Reading a nanobody interface with a bacterial DUF5872 protein

Our starting design is a nanobody of 123 residues that sits with its CDR2 and CDR3 loops against a bacterial DUF5872 domain-containing protein. Every complex here is modelled, and every outcome is a prediction rather than a measurement.

Target: MPSKKSFKRSKRSSKGKKSRGLKKTQGRLKLSKITRSPIKGKKLRAHFSDGTHTDFGAAGMSDYTKHKDSDRMKRYLSRHRKRENWKSPKTPGALSRWVLWNKPSLRDSIRDYKKRFNL

Starting design: ELQLVESGGGLVQAGGSLTVSCAASGFTFSIYDMGWSRQAPGKERELVAAIYSGGGGNYADTVKGRFTISRDNAKNTLYLQMNSLKPEDTAMYYCAAGREDYDDDGTPIFDYWGQGTQVTVSG

The two are predicted to dock like this:
Amino acid sequence: MPSKKSFKRSKRSSKGKKSRGLKKTQGRLKLSKITRSPIKGKKLRAHFSDGTHTDFGAAGMSDYTKHKDSDRMKRYLSRHRKRENWKSPKTPGALSRWVLWNKPSLRDSIRDYKKRFNL
Amino acid sequence: ELQLVESGGGLVQAGGSLTVSCAASGFTFSIYDMGWSRQAPGKERELVAAIYSGGGGNYADTVKGRFTISRDNAKNTLYLQMNSLKPEDTAMYYCAAGREDYDDDGTPIFDYWGQGTQVTVSG
């Protein structure tokens, strides 16, 4: 006997919104926490609400939140400005710049980072 | 093994002052973030103050201006100076330690806890 085609597909009723369409909505990215980095040579790990993470900071090196020395901070910024993208919040350079080499307080630096990037 | 031992609790009149201390051993004190939490009967434990390994203190709104957290890395000792004490400050006070672990507000998350010292404010 010939083979039979089966229409197994019962269409689920999906009433999509038409005027807004199915434009992707990107959930607002949030900083979830900052933990010690498991990566050799890295100091910290930023965790984000989309399940991604970024390791940043040189392990064993000081930073502005510890030494609070504005001259060392100026030298850090001068060395790193040309080779890092400080406007992309998930990059290691941006995280180091705004969390470790921003304000003398770690808490104030994290709050400023979140405000600057709407996290 | 890591140990945190609180001391200096006691009974004090409202408006009075008290210092509690935490002696730490079994780890490199200077690289740890430290804190004080408290628990009153029937209430959840709450963070009172935290101090980063690099310095700088964070305080709960209910104690700002009255309490001061400090640390002496040479003596491996954490302090909480409590002034203008109120009956609402009555609680068991716990020393805590953690390292490079923070919530989304930059507040330290602690892994190790002491046994606590009782502070009772009467009046």

Numbering runs sequentially along each chain, without an antibody scheme. In CDR3, binder Glu100 and Tyr102 pair backbone to backbone with a target strand at Arg36 and Ile34. Binder Asp104 forms a salt bridge with target Lys114, and binder Asp105 with target Arg107 and Arg111, all on a helix. In CDR2, binder Tyr52 and Asn58 rest against that helix, while binder Ser53 hydrogen bonds to target Lys66.

Problem: Besides its backbone bond, binder Tyr102 lays its ring against target Ile34 and Leu106. Does Y102F give the target a stronger partner than the starting design?

Solution: No, it is predicted to be a weaker one. The mutant has no reliable pose, so its contacts are unknown. Only the hydroxyl is removed, which suggests that this group contributes something the ring cannot.

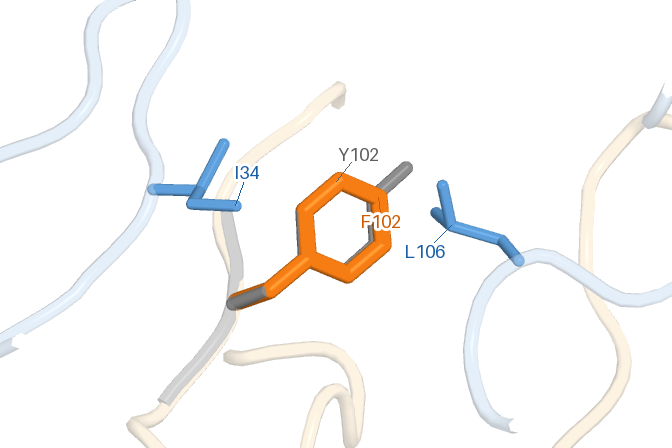
Y102F overlaid on the earlier pose, with the old side chain gray, the new one orange, and target Ile34 and Leu106 blue. Each close-up shows one of several predicted models, with close polar atoms joined by dashes; the text follows the consensus of the predictions, so the two can differ.

Problem: Binder Glu100 lies against target Arg36 and Leu44 and forms a salt bridge with the arginine. Does the E100V mutant lose affinity?

Solution: Yes, much of the predicted affinity is lost, and its placement is uncertain. Valine could still offer a backbone bond, but has no charge to pair with the arginine, which is the likely cost.

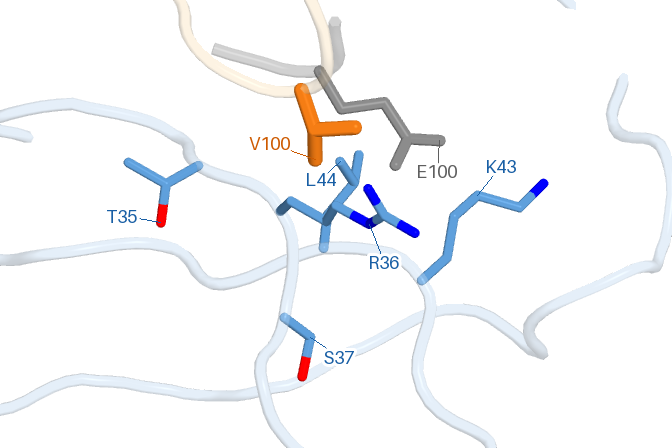
E100V on the earlier pose, near target Arg36, Lys43 and Leu44.

Problem: Return to binder Tyr102, between target Ile34 and Leu106. What happens to binding if we go with Y102I?

Solution: Modelled binding gets far weaker, and no dependable arrangement emerges. Isoleucine is hydrophobic, but its short, branched shape probably cannot span strand and helix as tyrosine does.

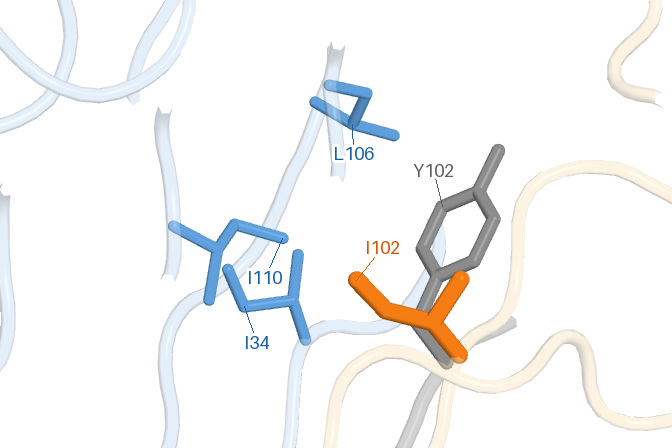
Y102I on the earlier pose, with target Ile34, Leu106 and Ile110.

Problem: Binder Gly56, in CDR2, has no lasting contact with the target. Where does G56S belong: stronger binder, weaker binder, or no change?

Solution: It is a far stronger binder in the prediction and becomes the running best. Ser56 hydrogen bonds to the backbone of target Pro104 and nestles against target Ser105, although binder Asp104 loses its salt bridge to target Lys114. A small polar side chain seems to give CDR2 a foothold on this target loop.

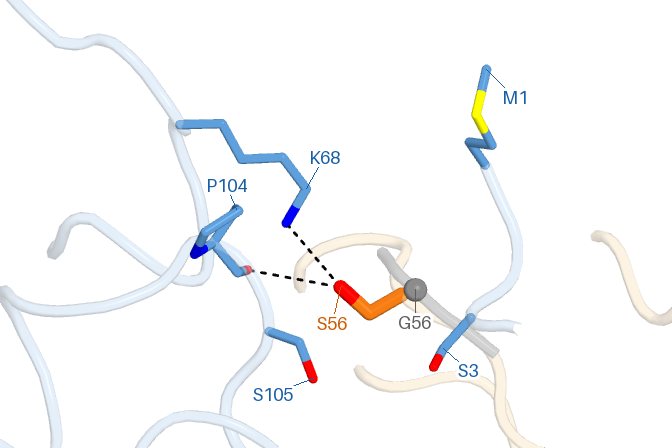
G56S near target Lys68, Pro104 and Ser105, with the old binder laid onto the new pose.

Problem: Binder Arg99, in CDR3, presses against target Arg36, bringing two positive charges together. Is R99Y predicted to improve on the running best?

Solution: No, it is a large step backward. Tyr99 still meets the arginine, but the binder moves and its Glu100 loses the salt bridge to that residue. This loss may outweigh any relief from repulsion.

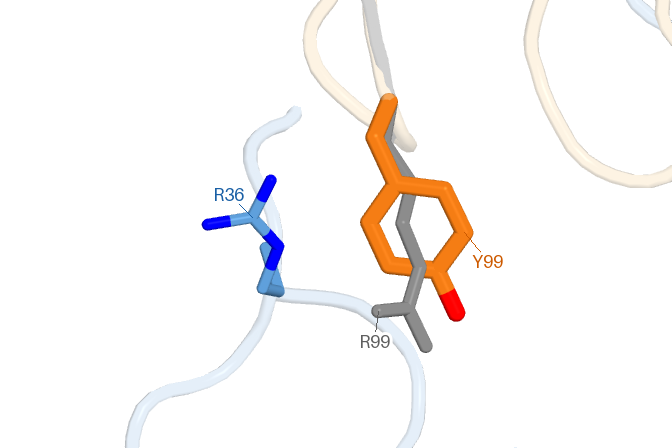
R99Y beside target Arg36.

Problem: In the running best, the backbone of binder Gly54 in CDR2 hydrogen bonds to target Lys68. If G54K were made, would binding suffer?

Solution: Yes, predicted binding suffers badly, and the mutant cannot be placed with confidence. A long, positive side chain may crowd this spot and repel the target's lysines, or the loop may need glycine's flexibility.

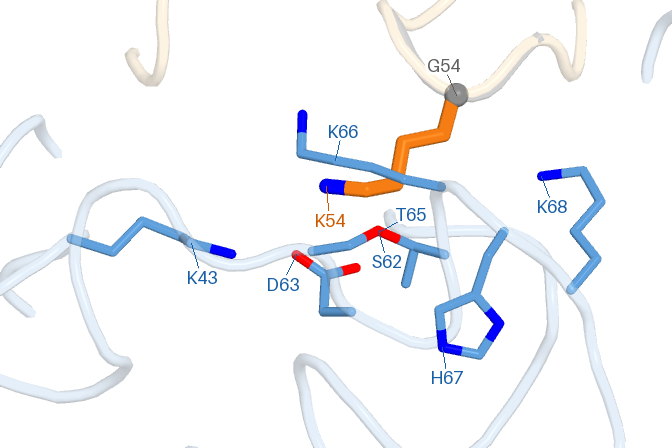
G54K on the earlier pose, near target Lys43, Asp63, Lys66 and Lys68.

Problem: With Ser56 in place, binder Glu100 still touches target Leu44 and pairs with target Arg36. Does E100V lose affinity in this setting?

Solution: Yes, computed affinity again falls steeply, with no trustworthy pose. The added CDR2 contact apparently cannot make up for the missing acid.

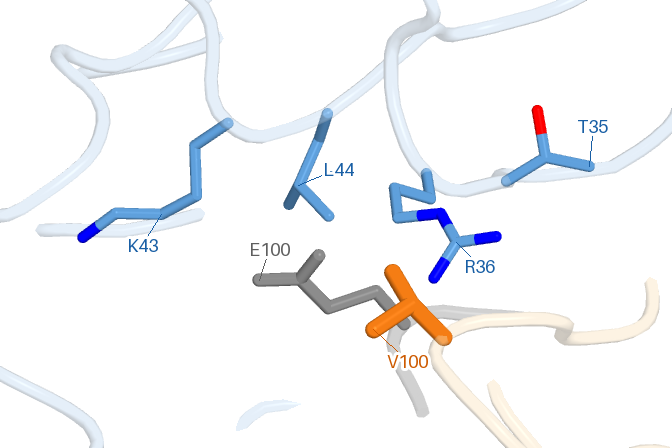
E100V with target Thr35, Arg36, Lys43 and Leu44.

Problem: Binder Tyr59, in CDR2, does not consistently touch the target. What happens to binding with Y59S?

Solution: It is predicted to get weaker. Ser59 makes no regular contact either, and the binder shifts. The contacts do not explain the loss, though the ring may help support the loop.

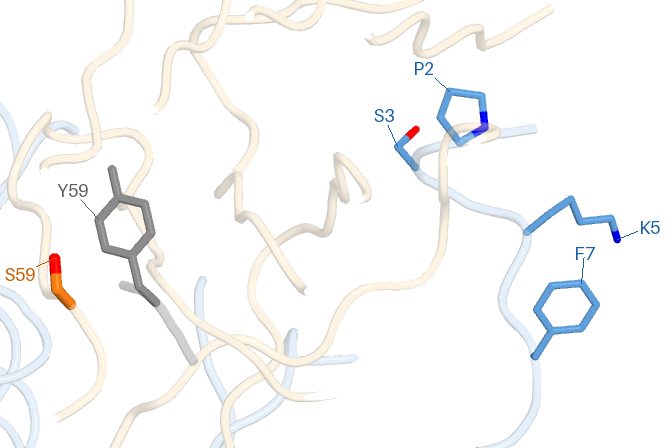
Y59S with target Pro2, Ser3, Lys5 and Phe7.

Problem: Binder Asp101, in CDR3, only grazes target Ile34 and Thr35. Would you sort D101N as stronger, weaker, or unchanged?

Solution: It is modelled as stronger, so Asn101 joins Ser56 in the running best. It brushes the same residues just as lightly, so the contacts offer no explanation. Perhaps a neutral side chain is easier to accommodate than an acid without a salt bridge.

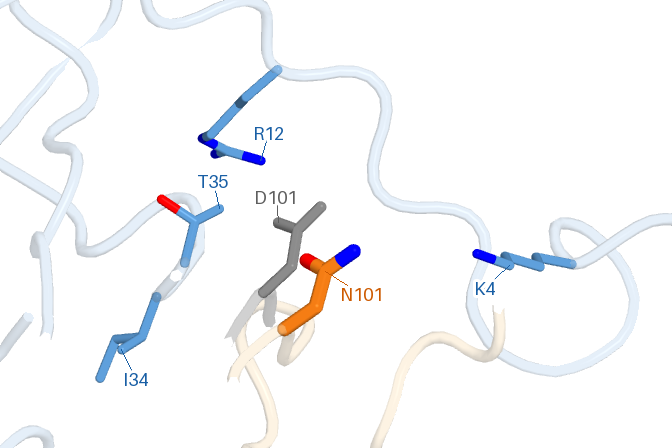
D101N with target Lys4, Arg12, Ile34 and Thr35.

Problem: Next door, binder Glu100 retains its contacts with target Arg36 and Leu44. Is E100K expected to improve on the running best?

Solution: No, it is a major setback, and the modelled complex is unreliable. Reversing the charge presumably turns attraction to the arginine into repulsion.

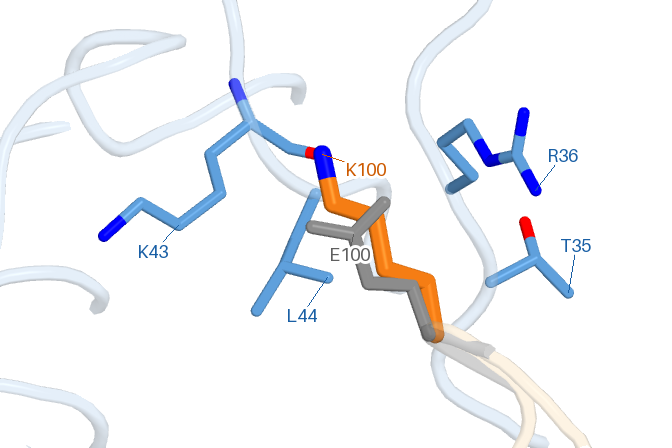
E100K on the earlier pose, near target Arg36, Lys43 and Leu44.

Problem: Binder Arg99 and Glu100 both lean on target Arg36, one with like charge and one with opposite charge. Would binding suffer under R99H+E100R?

Solution: Yes, predicted binding suffers greatly, and neither new residue can be located reliably. The edits are not separated, but losing the acid at position 100 is a plausible cause, given the earlier mutants.

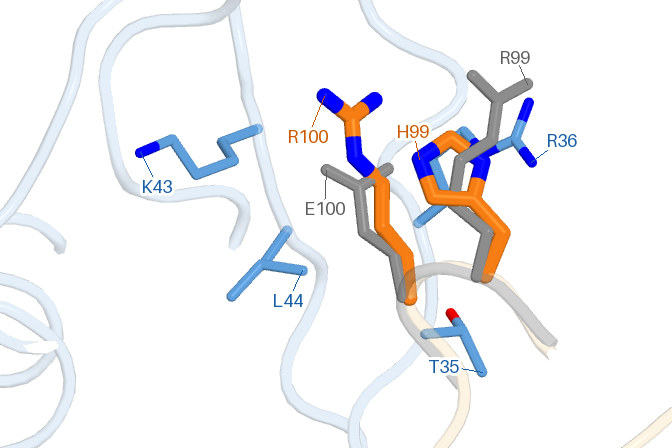
R99H+E100R on the earlier pose, with target Thr35, Arg36, Lys43 and Leu44.

Problem: Binder Arg99 sits against target Arg36, while binder Asn101 skims target Ile34 and Thr35. Does R99N+N101H give the target a stronger partner?

Solution: No, the prediction is for a weaker one. Asn99 touches and hydrogen bonds to target Arg36, His101 settles against target Thr35, and the pose changes. These attractive-looking contacts do not account for the decline, and we cannot blame either edit alone.

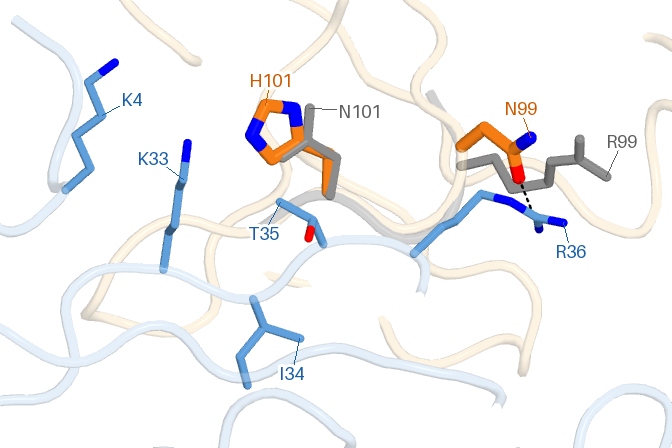
R99N+N101H near target Ile34, Thr35 and Arg36.

Problem: In CDR3, binder Asp104 rests on target Ser32 and makes a backbone hydrogen bond to target Lys114, while binder Thr107 scarcely reaches target Arg107. Does D104A+T107D lose affinity?

Solution: No, it gains predicted affinity, and both edits enter the running best. Ala104 keeps those contacts and adds a backbone pairing with target Ser32, while binder Asp107 forms a salt bridge with target Arg107. As the pose adjusts, binder Asp105 trades its bridges with target Arg107 and Arg111 for one with Lys114. The extra strand pairing or the rearranged charges may be responsible, but the edits are only tested together.

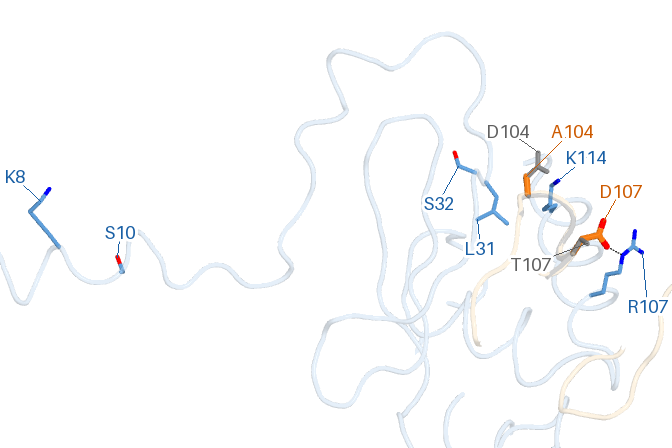
D104A+T107D near target Ser32, Arg107 and Lys114.

Problem: Binder Glu100 still has its backbone bond and salt bridge to target Arg36, and its contact with target Leu44. What happens with E100D?

Solution: Very little, as computed binding is roughly unchanged, and the running best keeps glutamate. Asp100 makes all the same contacts. Compare valine and lysine, and charge appears to matter more here than exact length.

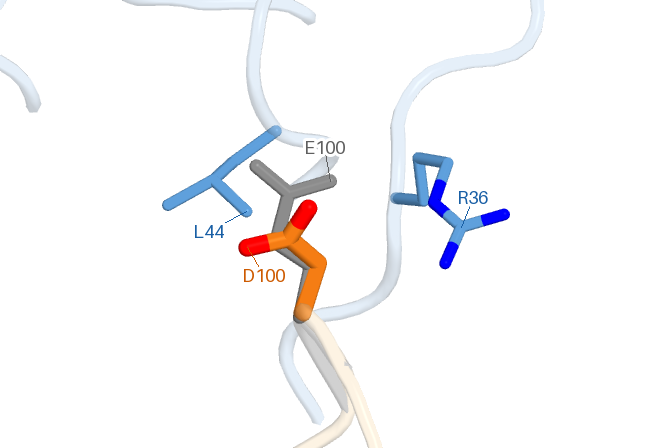
E100D with target Arg36 and Leu44, the old binder laid onto the new pose.

Problem: Binder Asn101 remains in glancing contact with target Ile34 and Thr35. Which bin takes N101T: stronger, weaker, or no change?

Solution: No real change is predicted, so Asn101 stays. Thr101 lightly touches those residues and target Arg36, and in the shifted pose binder Tyr102 also reaches target Ile110. Either small, neutral polar side chain seems to serve.

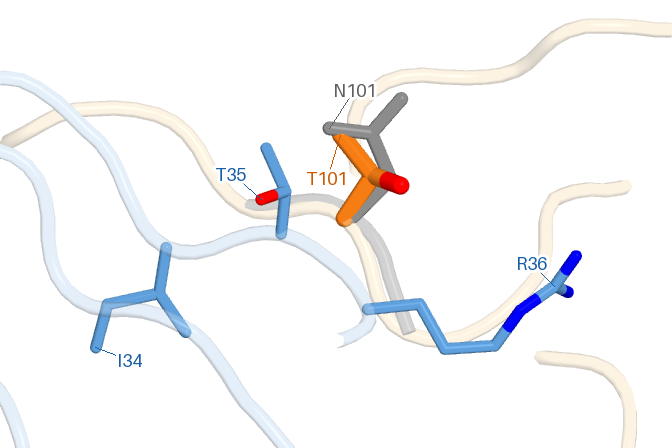
N101T beside target Ile34, Thr35 and Arg36.

Problem: Binder Asp105 now forms a salt bridge with target Lys114. Is D105F predicted to be an improvement?

Solution: No, it is roughly equal and is not carried forward. The bridge goes, but Phe105 makes a backbone hydrogen bond to target Arg111, and binder Tyr102 gains contact with target Ile110. These gains may offset the loss, or the bridge may be worth little.

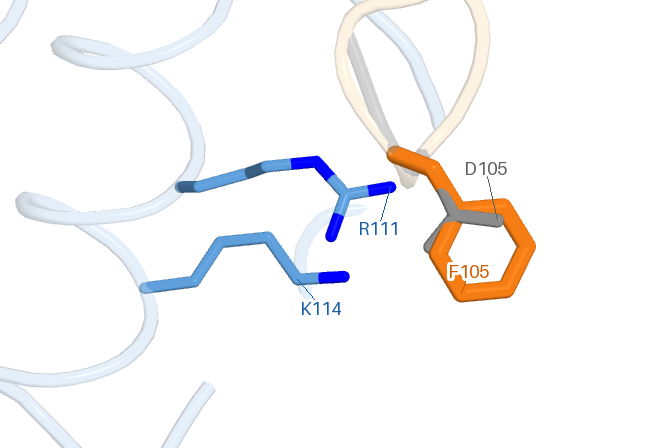
D105F with target Arg111 and Lys114.

Problem: Back in CDR2, binder Tyr52 lies across target Leu106 and Arg107. If we made Y52T, would binding suffer?

Solution: Yes, modelled binding suffers severely. Thr52 has no persistent target contact, the binder moves, and its Ser53 loses the hydrogen bond to target Lys66. Threonine is probably too short to brace this loop against the helix.

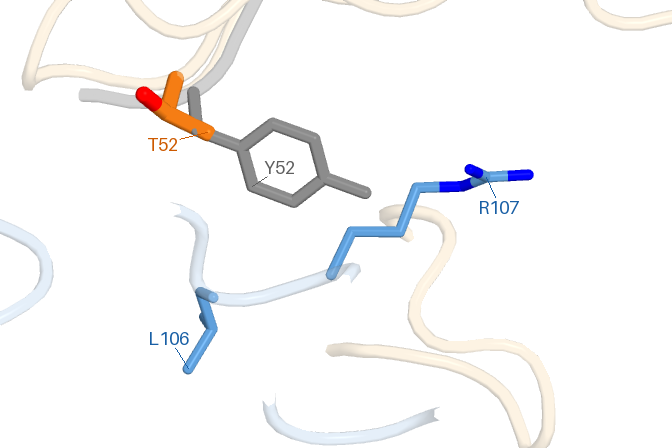
Y52T with target Leu106 and Arg107.

Problem: Binder Tyr102 pairs with the backbone of target Ile34 and covers both that residue and target Leu106. Does Y102G make a stronger partner than the running best?

Solution: No, it is predicted to be a much weaker one, with no well-defined pose. Glycine removes the side chain altogether, likely sacrificing the hydrophobic contact and loosening the paired backbone.

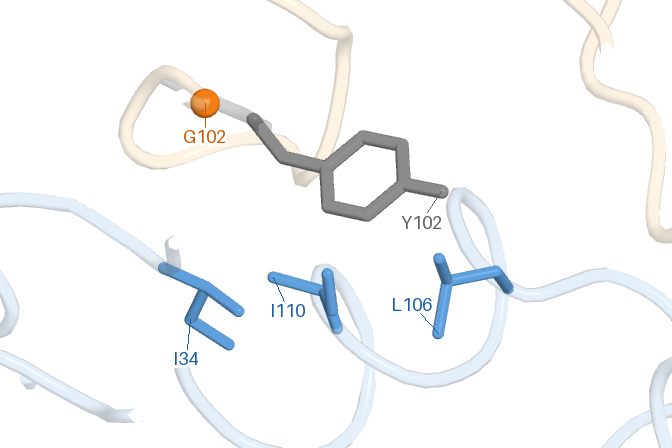
Y102G on the earlier pose, with target Ile34, Leu106 and Ile110.

The best design overall carries G56S+D101N+D104A+T107D. It has a confidently modelled interface and is predicted to bind far better than the start.

Final design: ELQLVESGGGLVQAGGSLTVSCAASGFTFSIYDMGWSRQAPGKERELVAAIYSGGSGNYADTVKGRFTISRDNAKNTLYLQMNSLKPEDTAMYYCAAGRENYDADGDPIFDYWGQGTQVTVSG

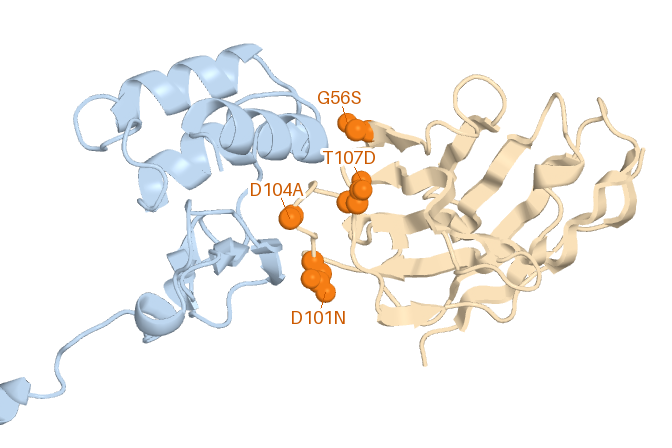
The whole final complex, with the target pale blue, the binder pale orange, and the side chains that differ from the start as orange spheres.

So what does this target want? The predictions favor a CDR3 that pairs its backbone with the target strand at Ser32, Ile34 and Arg36. They favor an acid at binder position 100, either glutamate or aspartate, to meet target Arg36, and tyrosine at 102 over target Ile34 and Leu106, where even phenylalanine falls short. Between them, asparagine or threonine suits position 101. Binder Ala104 and Asp107 are favored as a pair, while position 105 tolerates phenylalanine in place of its acid.

In CDR2, the predictions favor Tyr52 against the target helix and Ser56 against the target loop at Ser105. They argue against removing or reversing the charge at binder position 100, shrinking the tyrosines at 52, 59 or 102, and putting lysine at 54. They also favor keeping binder Arg99: despite its like-charged neighbor on the target, every mutant that replaces it, alone or with another edit, fares worse.